# Designing a minibinder against an acylphosphatase

The target is acylphosphatase from Mobilitalea sibirica.

Target sequence: MILMKFLKKMRNEYVKYQVKNIRYPEFTSGCILRKKYVFSGRVQHVGFRKEVYLIAQKIGLTGWIQNRTDGKVEAQIQGEKSKIEFLIRYMKSLKRIRITNLEEKDITILNQDNDFTII

Starting binder: DEEEPVDAGVRVSLKRVEDDDGDEVLVAKVKYGKKTYYGFGILDDGDDEIASLIFDDDYNPIAAADKVDPDDDKAIKKAHAKAVKEAVKKAN

Computed backbone of the complex, before any changes:
Amino acid sequence: MILMKFLKKMRNEYVKYQVKNIRYPEFTSGCILRKKYVFSGRVQHVGFRKEVYLIAQKIGLTGWIQNRTDGKVEAQIQGEKSKIEFLIRYMKSLKRIRITNLEEKDITILNQDNDFTII
Amino acid sequence: DEEEPVDAGVRVSLKRVEDDDGDEVLVAKVKYGKKTYYGFGILDDGDDEIASLIFDDDYNPIAAADKVDPDDDKAIKKAHAKAVKEAVKKAN
């Protein structure tokens, strides 16, 4: 009972530790892009949104991510091309998250997008 | 979930639970001396190893356990005991 009360705190620290230990490449400077993603597969209830959020905050991407009622995850991600590509590549590499389909669409940038949020 | 001696003065119990995000997680309770420590790791399908994060009784992270086979309870308990003992020695 007491242990379950703090399970969420331990999980948050664990995910921070895992994100801290990611080997980030040297990112190339480039144009700011905004992309819309729809992820299908084993993508809800596996820590997907939280991990995207933490990485996005670490490397300076903005936008949002949310679960859809149809079981998919939708995101809009804005920032430098190399950073967006790294984030997507990293999420595809995780075994606990199984992305079976990924839709990608370029969309208009938002001039004052300053944060990454989980909706 | 049975607490058992692992090393002199160290007792460890393990529990596998599903959290609110749907992940299967490994939780350890480590008793060493008069203090209790905790281990936490996310079990991922297909991973050959798990590396747990070790917490003190205020749930602050203090160490990481060596990577071990997630199905080998004895190896998991030994890695937790080792990490706790080493963390306590470094704190002194």
């Amino acid at each position: 009972m007491i242990l379950m009360k703090f399970l969420k705190k331990m999980r948050n620290e664990y995910v921070k530790y895992q994100v801290k230990n990611i080997r980030y490449p040297e990112f190339t400077s480039g144009c700011i892009l905004r992309k819309k993603y729809v992820f299908s597969g084993r993508v809800q209830h596996v820590g997907f949104r939280k991990e995207v959020y933490l990485i996005a905050q670490k490397i300076g991407l903005t936008g949002w991510i949310q679960n859809r009622t149809d079981g998919k995850v939708e995101a809009q991600i804005q920032g430098e091309k190399s950073k967006i590509e790294f984030l997507i590549r990293y999420m595809k590499s995780l075994k606990r998250i199984r992305i079976t389909n990924l839709e990608e669409k370029d969309i208009t940038i938002l001039n004052q997008d300053n944060d990454f949020t989980i909706i | 979930d049975e607490e058992e001696p692992v090393d002199a003065g160290v007792r460890v119990s393990l529990k596998r639970v599903e959290d609110d995000d749907g992940d299967e997680v490994l939780v350890a309770k480590v008793k060493y001396g008069k203090k209790t420590y905790y281990g936490f790791g996310i079990l991922d399908d297909g991973d050959d190893e798990i590396a747990s994060l070790i917490f003190d009784d205020d749930y602050n992270p203090i160490a990481a356990a060596d990577k071990v086979d997630p199905d080998d309870d004895k190896a998991i308990k030994k890695a937790h005991a080792k990490a706790v003992k080493e963390a306590v020695k470094k704190a002194n």

Every structure and binding effect described here is computed, not measured.

## Around target R11 and its helix

Step 1, D21N+L53E, probably leaves the binder holding the target less tightly, by prediction. Binder loop residue D21 forms a salt bridge with target R11, while L53, on strand 5, rests against target E13, Y14 and Y17. The variant cannot be placed reliably. Neutralizing D21 and putting an acid beside E13 could each be costly, and the starting design remains the current lead.

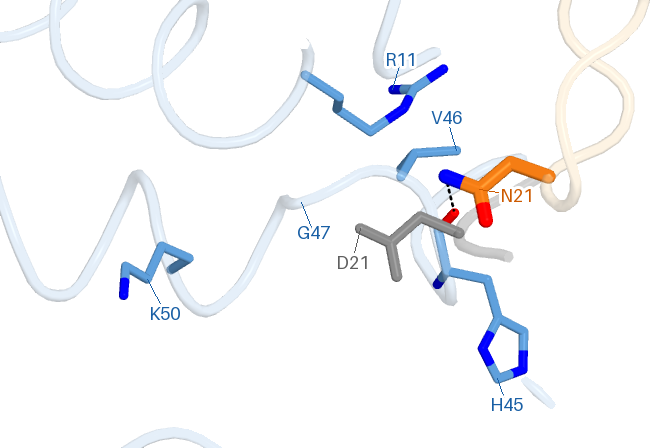
D21N near target R11, H45 and V46, with the old side chain gray, the new one orange and target residues blue. These views use one predicted model apiece and draw its polar contacts as dashes; the text follows the consensus of the predictions, so the two can differ.

Step 2, F40D+Y59E, greatly weakens the predicted association relative to the current lead. F40, on strand 4, lies against target L7, M10, R11 and Y14, and loop residue Y59 covers target F6, K9 and M10. No dependable complex emerges, plausibly because acids suit these largely nonpolar surfaces poorly. The pair is dropped.

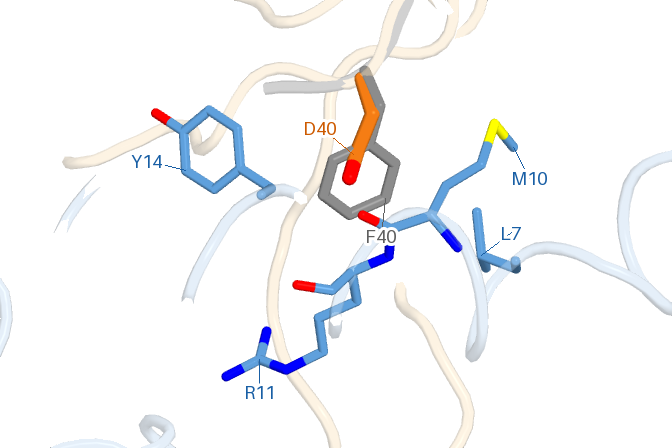
F40D beside target L7, M10, R11 and Y14, with the variant laid onto the earlier design's pose.

In step 3, the predicted affinity conferred by D23Y exceeds that of the current lead. The aspartate on strand 3 only grazes the target, whereas tyrosine settles against target R11, V46, G47 and R96. A broad ring can lie along arginine side chains and cover nonpolar surface, which may explain the gain. D23Y is carried forward.

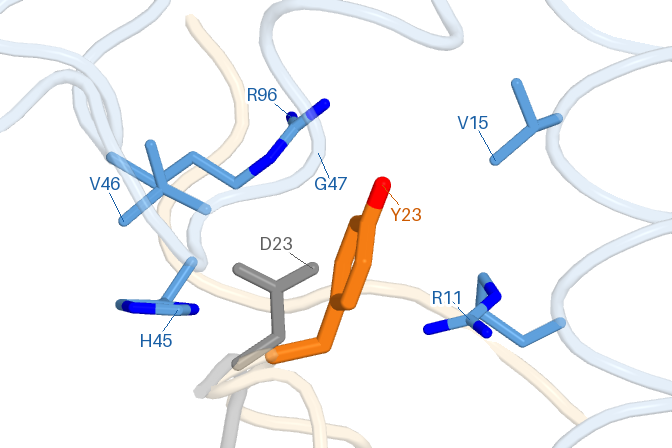
D23Y among target R11, V46, G47 and R96.

Step 4, D20Y, is likely a setback for predicted binding. Loop residue D20 leans on target M4, which the tyrosine hardly reaches. The larger side chain seems to find no surface to cover, so D20 stays.

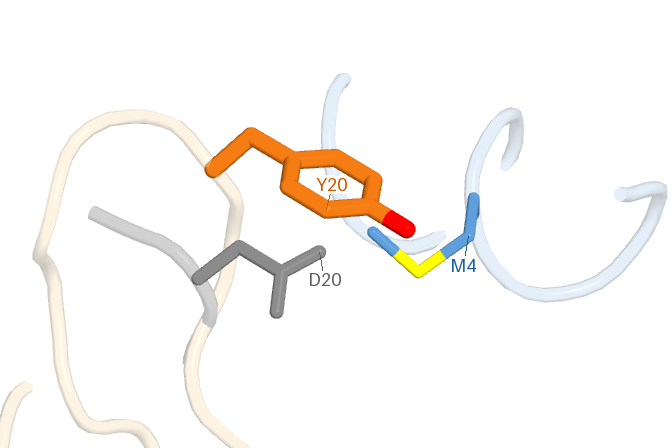
D20Y next to target M4.

Were the binder to take on Y59E in step 5, the expected result would be essentially no change in binding. Glutamate gives up target M10 but keeps F6 and K9, adding a salt bridge to the latter. Binder Y38 and F55 pick up target F6, while binder P61 loses target E13. These changes apparently balance, and Y59 is retained. This tolerance points to F40D as the main problem in step 2, although that variant lacked Y23.

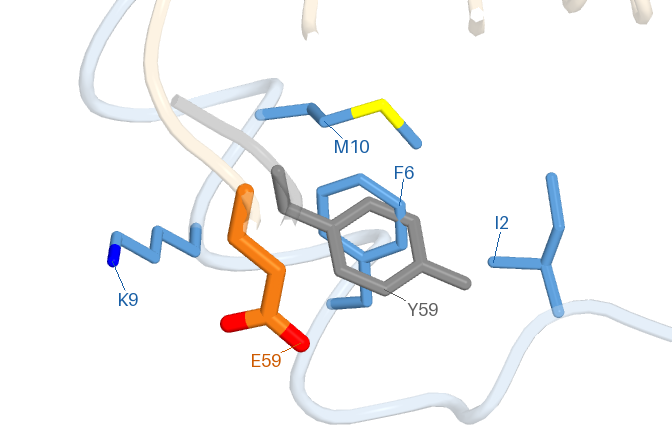
Y59E beside target F6, K9 and M10.

## Binder strands 3 and 4

Step 6, Y23H+F40N, probably leaves the binder gripping the target far less tightly in the model. Both replacements are smaller and more polar than the rings that flank target R11, and the variant has no trustworthy pose. Lost packing is a reasonable explanation, and neither replacement is kept.

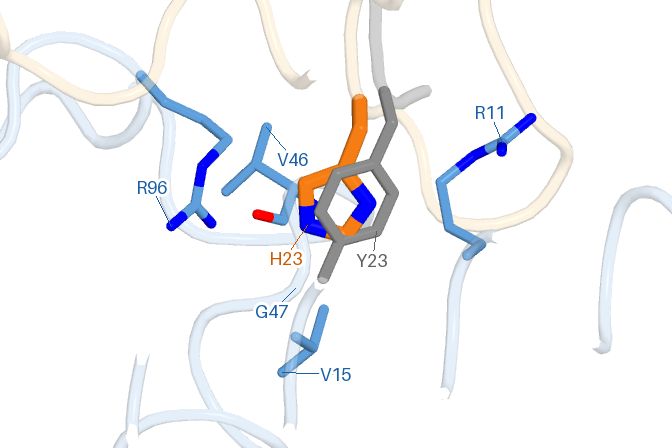
Y23H near target R11, V46, G47 and R96.

Step 7, Y23E+F40A, sharply weakens the computed association compared with the current lead, so it too is discarded. The binder's placement is again uncertain. Glutamate could in principle pair with target R11 or R96, but alanine cannot span the surface from target L7 to Y14. Shrinking position 40 is common to steps 2, 6 and 7, suggesting a need for nonpolar bulk, though none of them isolates it.

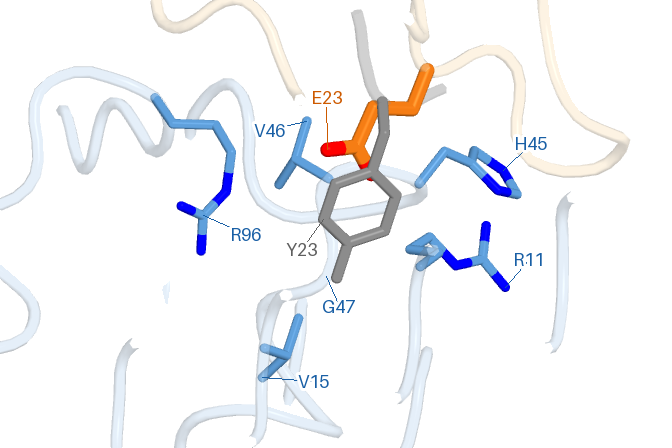
Y23E near target R11, V46 and R96.

## The region around target Y14 and R96

In step 8, the expected affinity with D19N+A51E trails that of the current lead. On strand 5, the new glutamate keeps alanine's backbone hydrogen bond to target Y14 and adds hydrogen bonds to target Y17 and Q18. On strand 2, however, N19 forfeits the salt bridge to target R11. Binder D21 and Y23 also lose their packing against R11. The loosening around this arginine may outweigh the new bonds, and the pair is set aside.

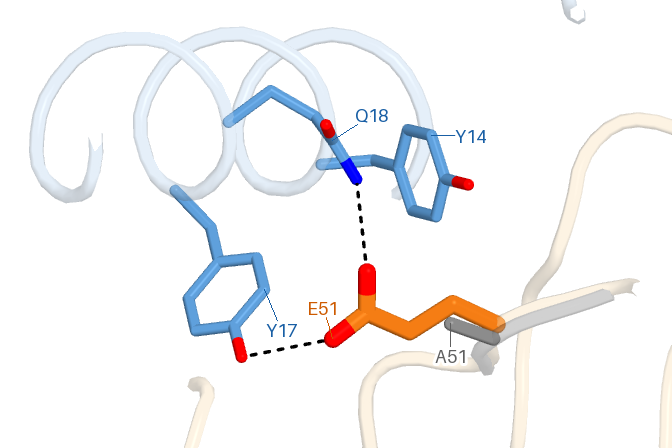
A51E with target Y14, Y17 and Q18, the old binder laid onto the new pose.

Step 9, D44P+D45V, is likely a step backward in modelled binding. In this binder loop, D44 touches target K95 and makes a backbone hydrogen bond with target R96. D45 forms a salt bridge with R96 but sits near the like charge of target E51. Proline, which has no backbone NH, makes no lasting contact, and valine only brushes the target. The lost polar bonds seem to cost more than any relief from repulsion, so the current lead stands.

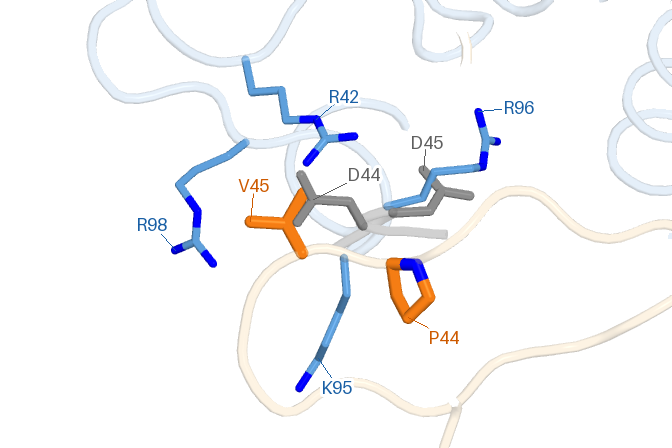
D44P+D45V near target R42, K95, R96 and R98, the old binder laid onto the new pose.

Were the binder to adopt Y23T+I42L in step 10, the predicted result would be a loss of binding. Threonine trades the ring's broad packing for a hydrogen bond to the backbone of target H45. L42, on strand 4, keeps isoleucine's contact with target Y14 and also reaches target R96. Losing the ring is the likelier cause, but the effects cannot be separated, and both replacements are dropped.

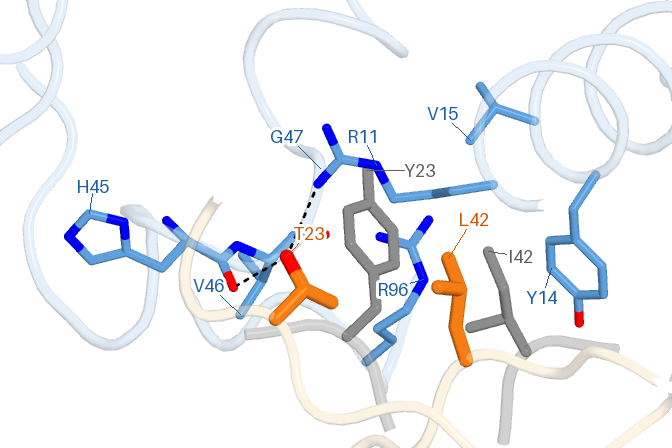
Y23T+I42L with target R11, Y14, H45 and R96.

Step 11, D44N+D45N, probably leaves the binder attached more tightly, according to the prediction. N44 preserves the backbone bond to target R96 and lies against that residue. N45 exchanges the salt bridge for a hydrogen bond to R96, touches target L94 and bonds backbone to backbone with target K95. Binder Y23 also gains a hydrogen bond to target E51. Unlike the step 9 pair, the amides appear to remove repulsion while preserving polar bonding. This becomes the current lead.

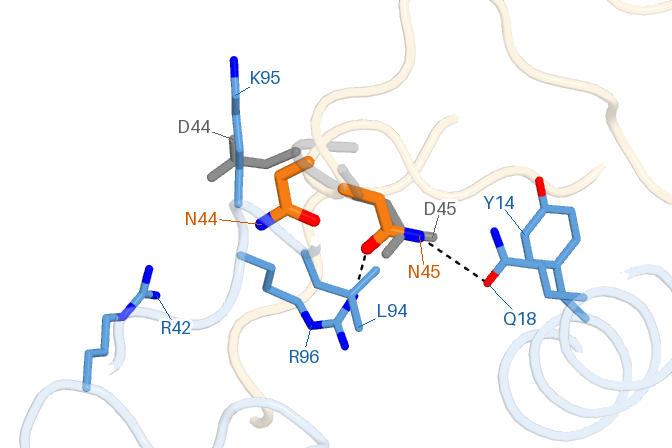
D44N+D45N beside target L94, K95 and R96.

Step 12, I42K, markedly weakens the modelled association relative to the current lead. Lysine still touches target Y14 and adds a hydrogen bond to target Q18 and a salt bridge to target E51. Yet binder N45 loses its hold on target L94, K95 and R96. The longer side chain may disturb that loop, so I42 is kept.

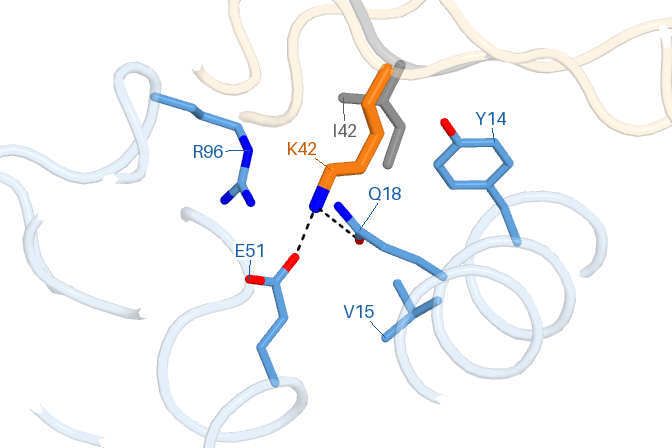
I42K with target Y14, Q18 and E51.

## The binder's sheet and the target helix

In step 13, the computed affinity conferred by F40M+S52F surpasses that of the current lead. F40 by now touches target M10, R11 and Y14, and methionine keeps these while recovering L7. Binder V17 gains target L7, and binder Y38 gains target M10. On strand 5, F52 skims target Y14 just as serine did. A flexible nonpolar chain at 40 may let the sheet fit the helix better, but an indirect contribution from F52 is possible. Both are carried forward.

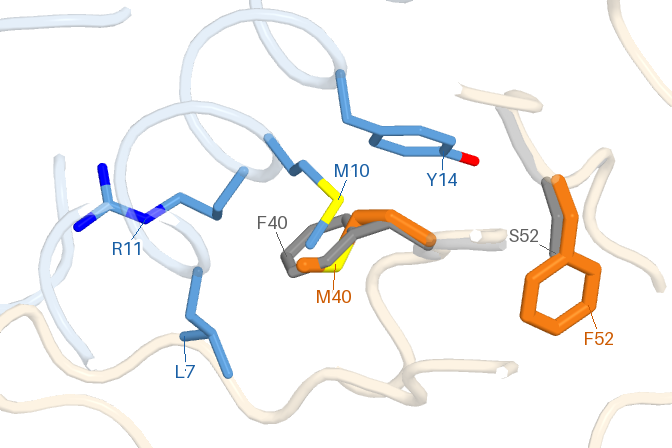
F40M+S52F with target L7, M10, R11 and Y14.

Step 14, I42Y, is likely a major setback for predicted binding, and is not kept. Tyrosine retains target Y14 and reaches target R11, but binder Y23 loses R11, binder D20 loses a salt bridge it has acquired with target K8, and binder V17 loses target L7. As with lysine, a larger residue at 42 seems to make its contacts at the expense of others.

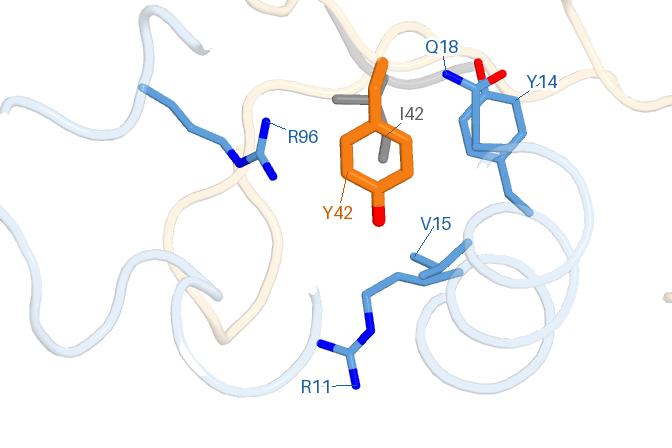
I42Y near target R11 and Y14.

Were the binder to take on A51I+P61N in step 15, predicted binding would stay about the same. I51 keeps the backbone bond to target Y14 and adds contact with target Y17, which binder A64 loses. Loop residue N61 gives up proline's contact with target E13, as does binder L53. The gains and losses may cancel, and the current lead is unchanged.

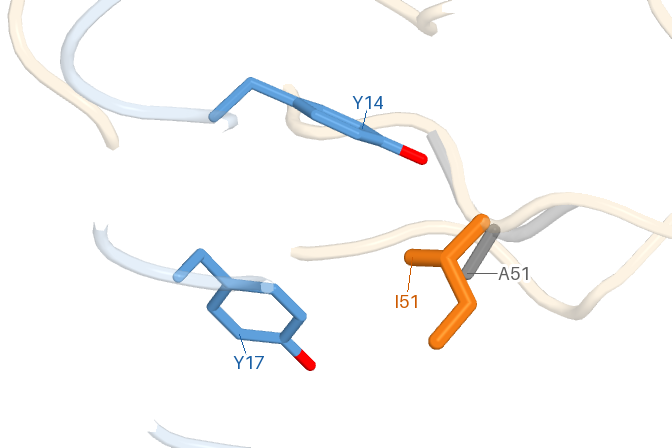
A51I beside target Y14 and Y17.

Step 16, V17F, probably leaves the binder holding on just as tightly in the model. Either side chain on strand 2 meets target L7, and the ring finds no further partner. Valine appears sufficient and stays.

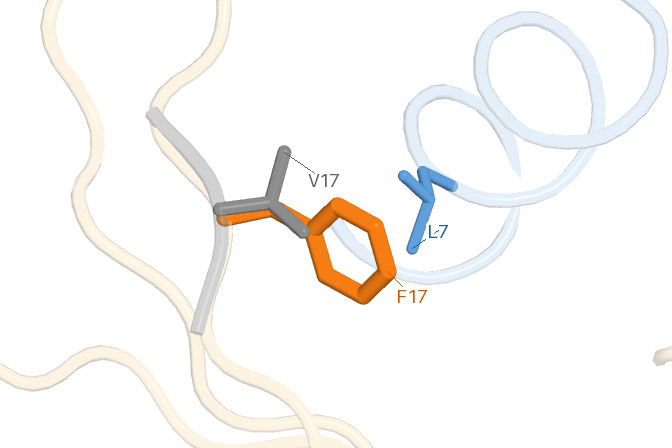
V17F against target L7.

Step 17, D20P+G41I, severely weakens the predicted association relative to the current lead. Proline exchanges the salt bridge to target K8 for contact with target M4. Position 41, on strand 4, has little contact with target Y14 before or after. The contacts hardly explain so large a loss, and strain within the binder may contribute. The pair is rejected.

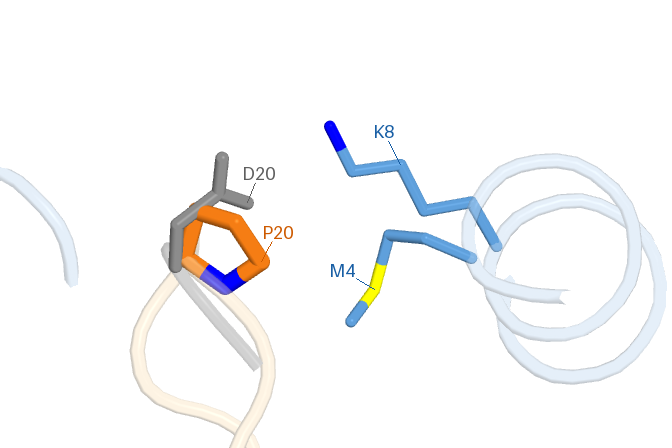
D20P near target M4 and K8.

In step 18, the expected affinity with D19Q+F55Y falls far below that of the current lead. Q19 loses the salt bridge to target R11. On strand 5, Y55 keeps phenylalanine's contact with target M10 and hydrogen bonds to its backbone, but leaves target E13. Binder V17, M40 and N45 each lose packing as well. Together with step 8, this hints that the charge at 19 matters, though neither step tests it alone. Neither replacement is kept.

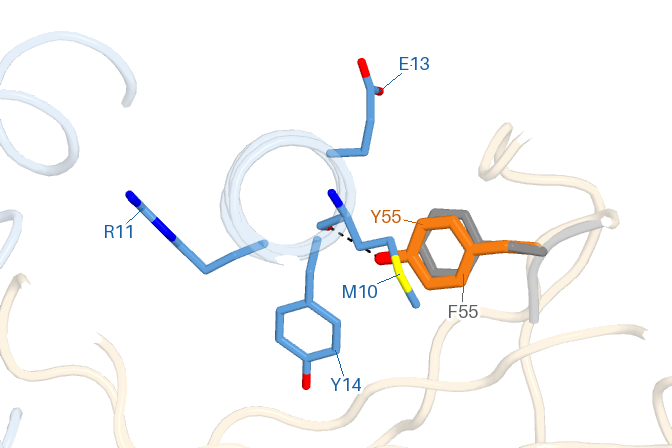
F55Y with target M10, E13 and Y14.

## What this target wants

The best design comes from step 13 and carries D23Y+F40M+D44N+D45N+S52F. It is predicted to bind far better than the start, with a confidently modelled interface.

Final binder: DEEEPVDAGVRVSLKRVEDDDGYEVLVAKVKYGKKTYYGMGILNNGDDEIAFLIFDDDYNPIAAADKVDPDDDKAIKKAHAKAVKEAVKKAN

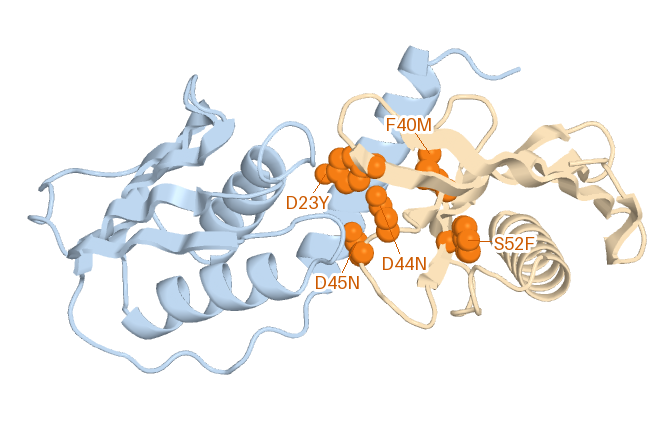
The final complex, with the target pale blue, the binder pale orange and side chains that differ from the start shown as orange spheres.

The predictions favor a nonpolar sheet face against target L7, M10 and Y14. Binder position 40 is central and suits methionine or phenylalanine, supported by isoleucine at 42, leucine at 53 and phenylalanine at 55. Around target R11, they favor tyrosine at binder position 23 and aspartates at 19 and 21, with D20 pairing with target K8. Against target L94 to R96, they favor asparagines at binder positions 44 and 45, which hydrogen bond without placing an acid near target E51.

Binder positions 17 and 59 tolerate the replacements tried, as do 51 and 61 when changed together. The predictions argue against lysine or tyrosine at 42 and tyrosine at 20. On the less certain evidence of paired replacements, they also discourage small or polar residues at 40, giving up Y23, neutralizing the acids beside target R11, and proline at 20 or 44. A new salt bridge or hydrogen bond is not enough when it displaces established contacts.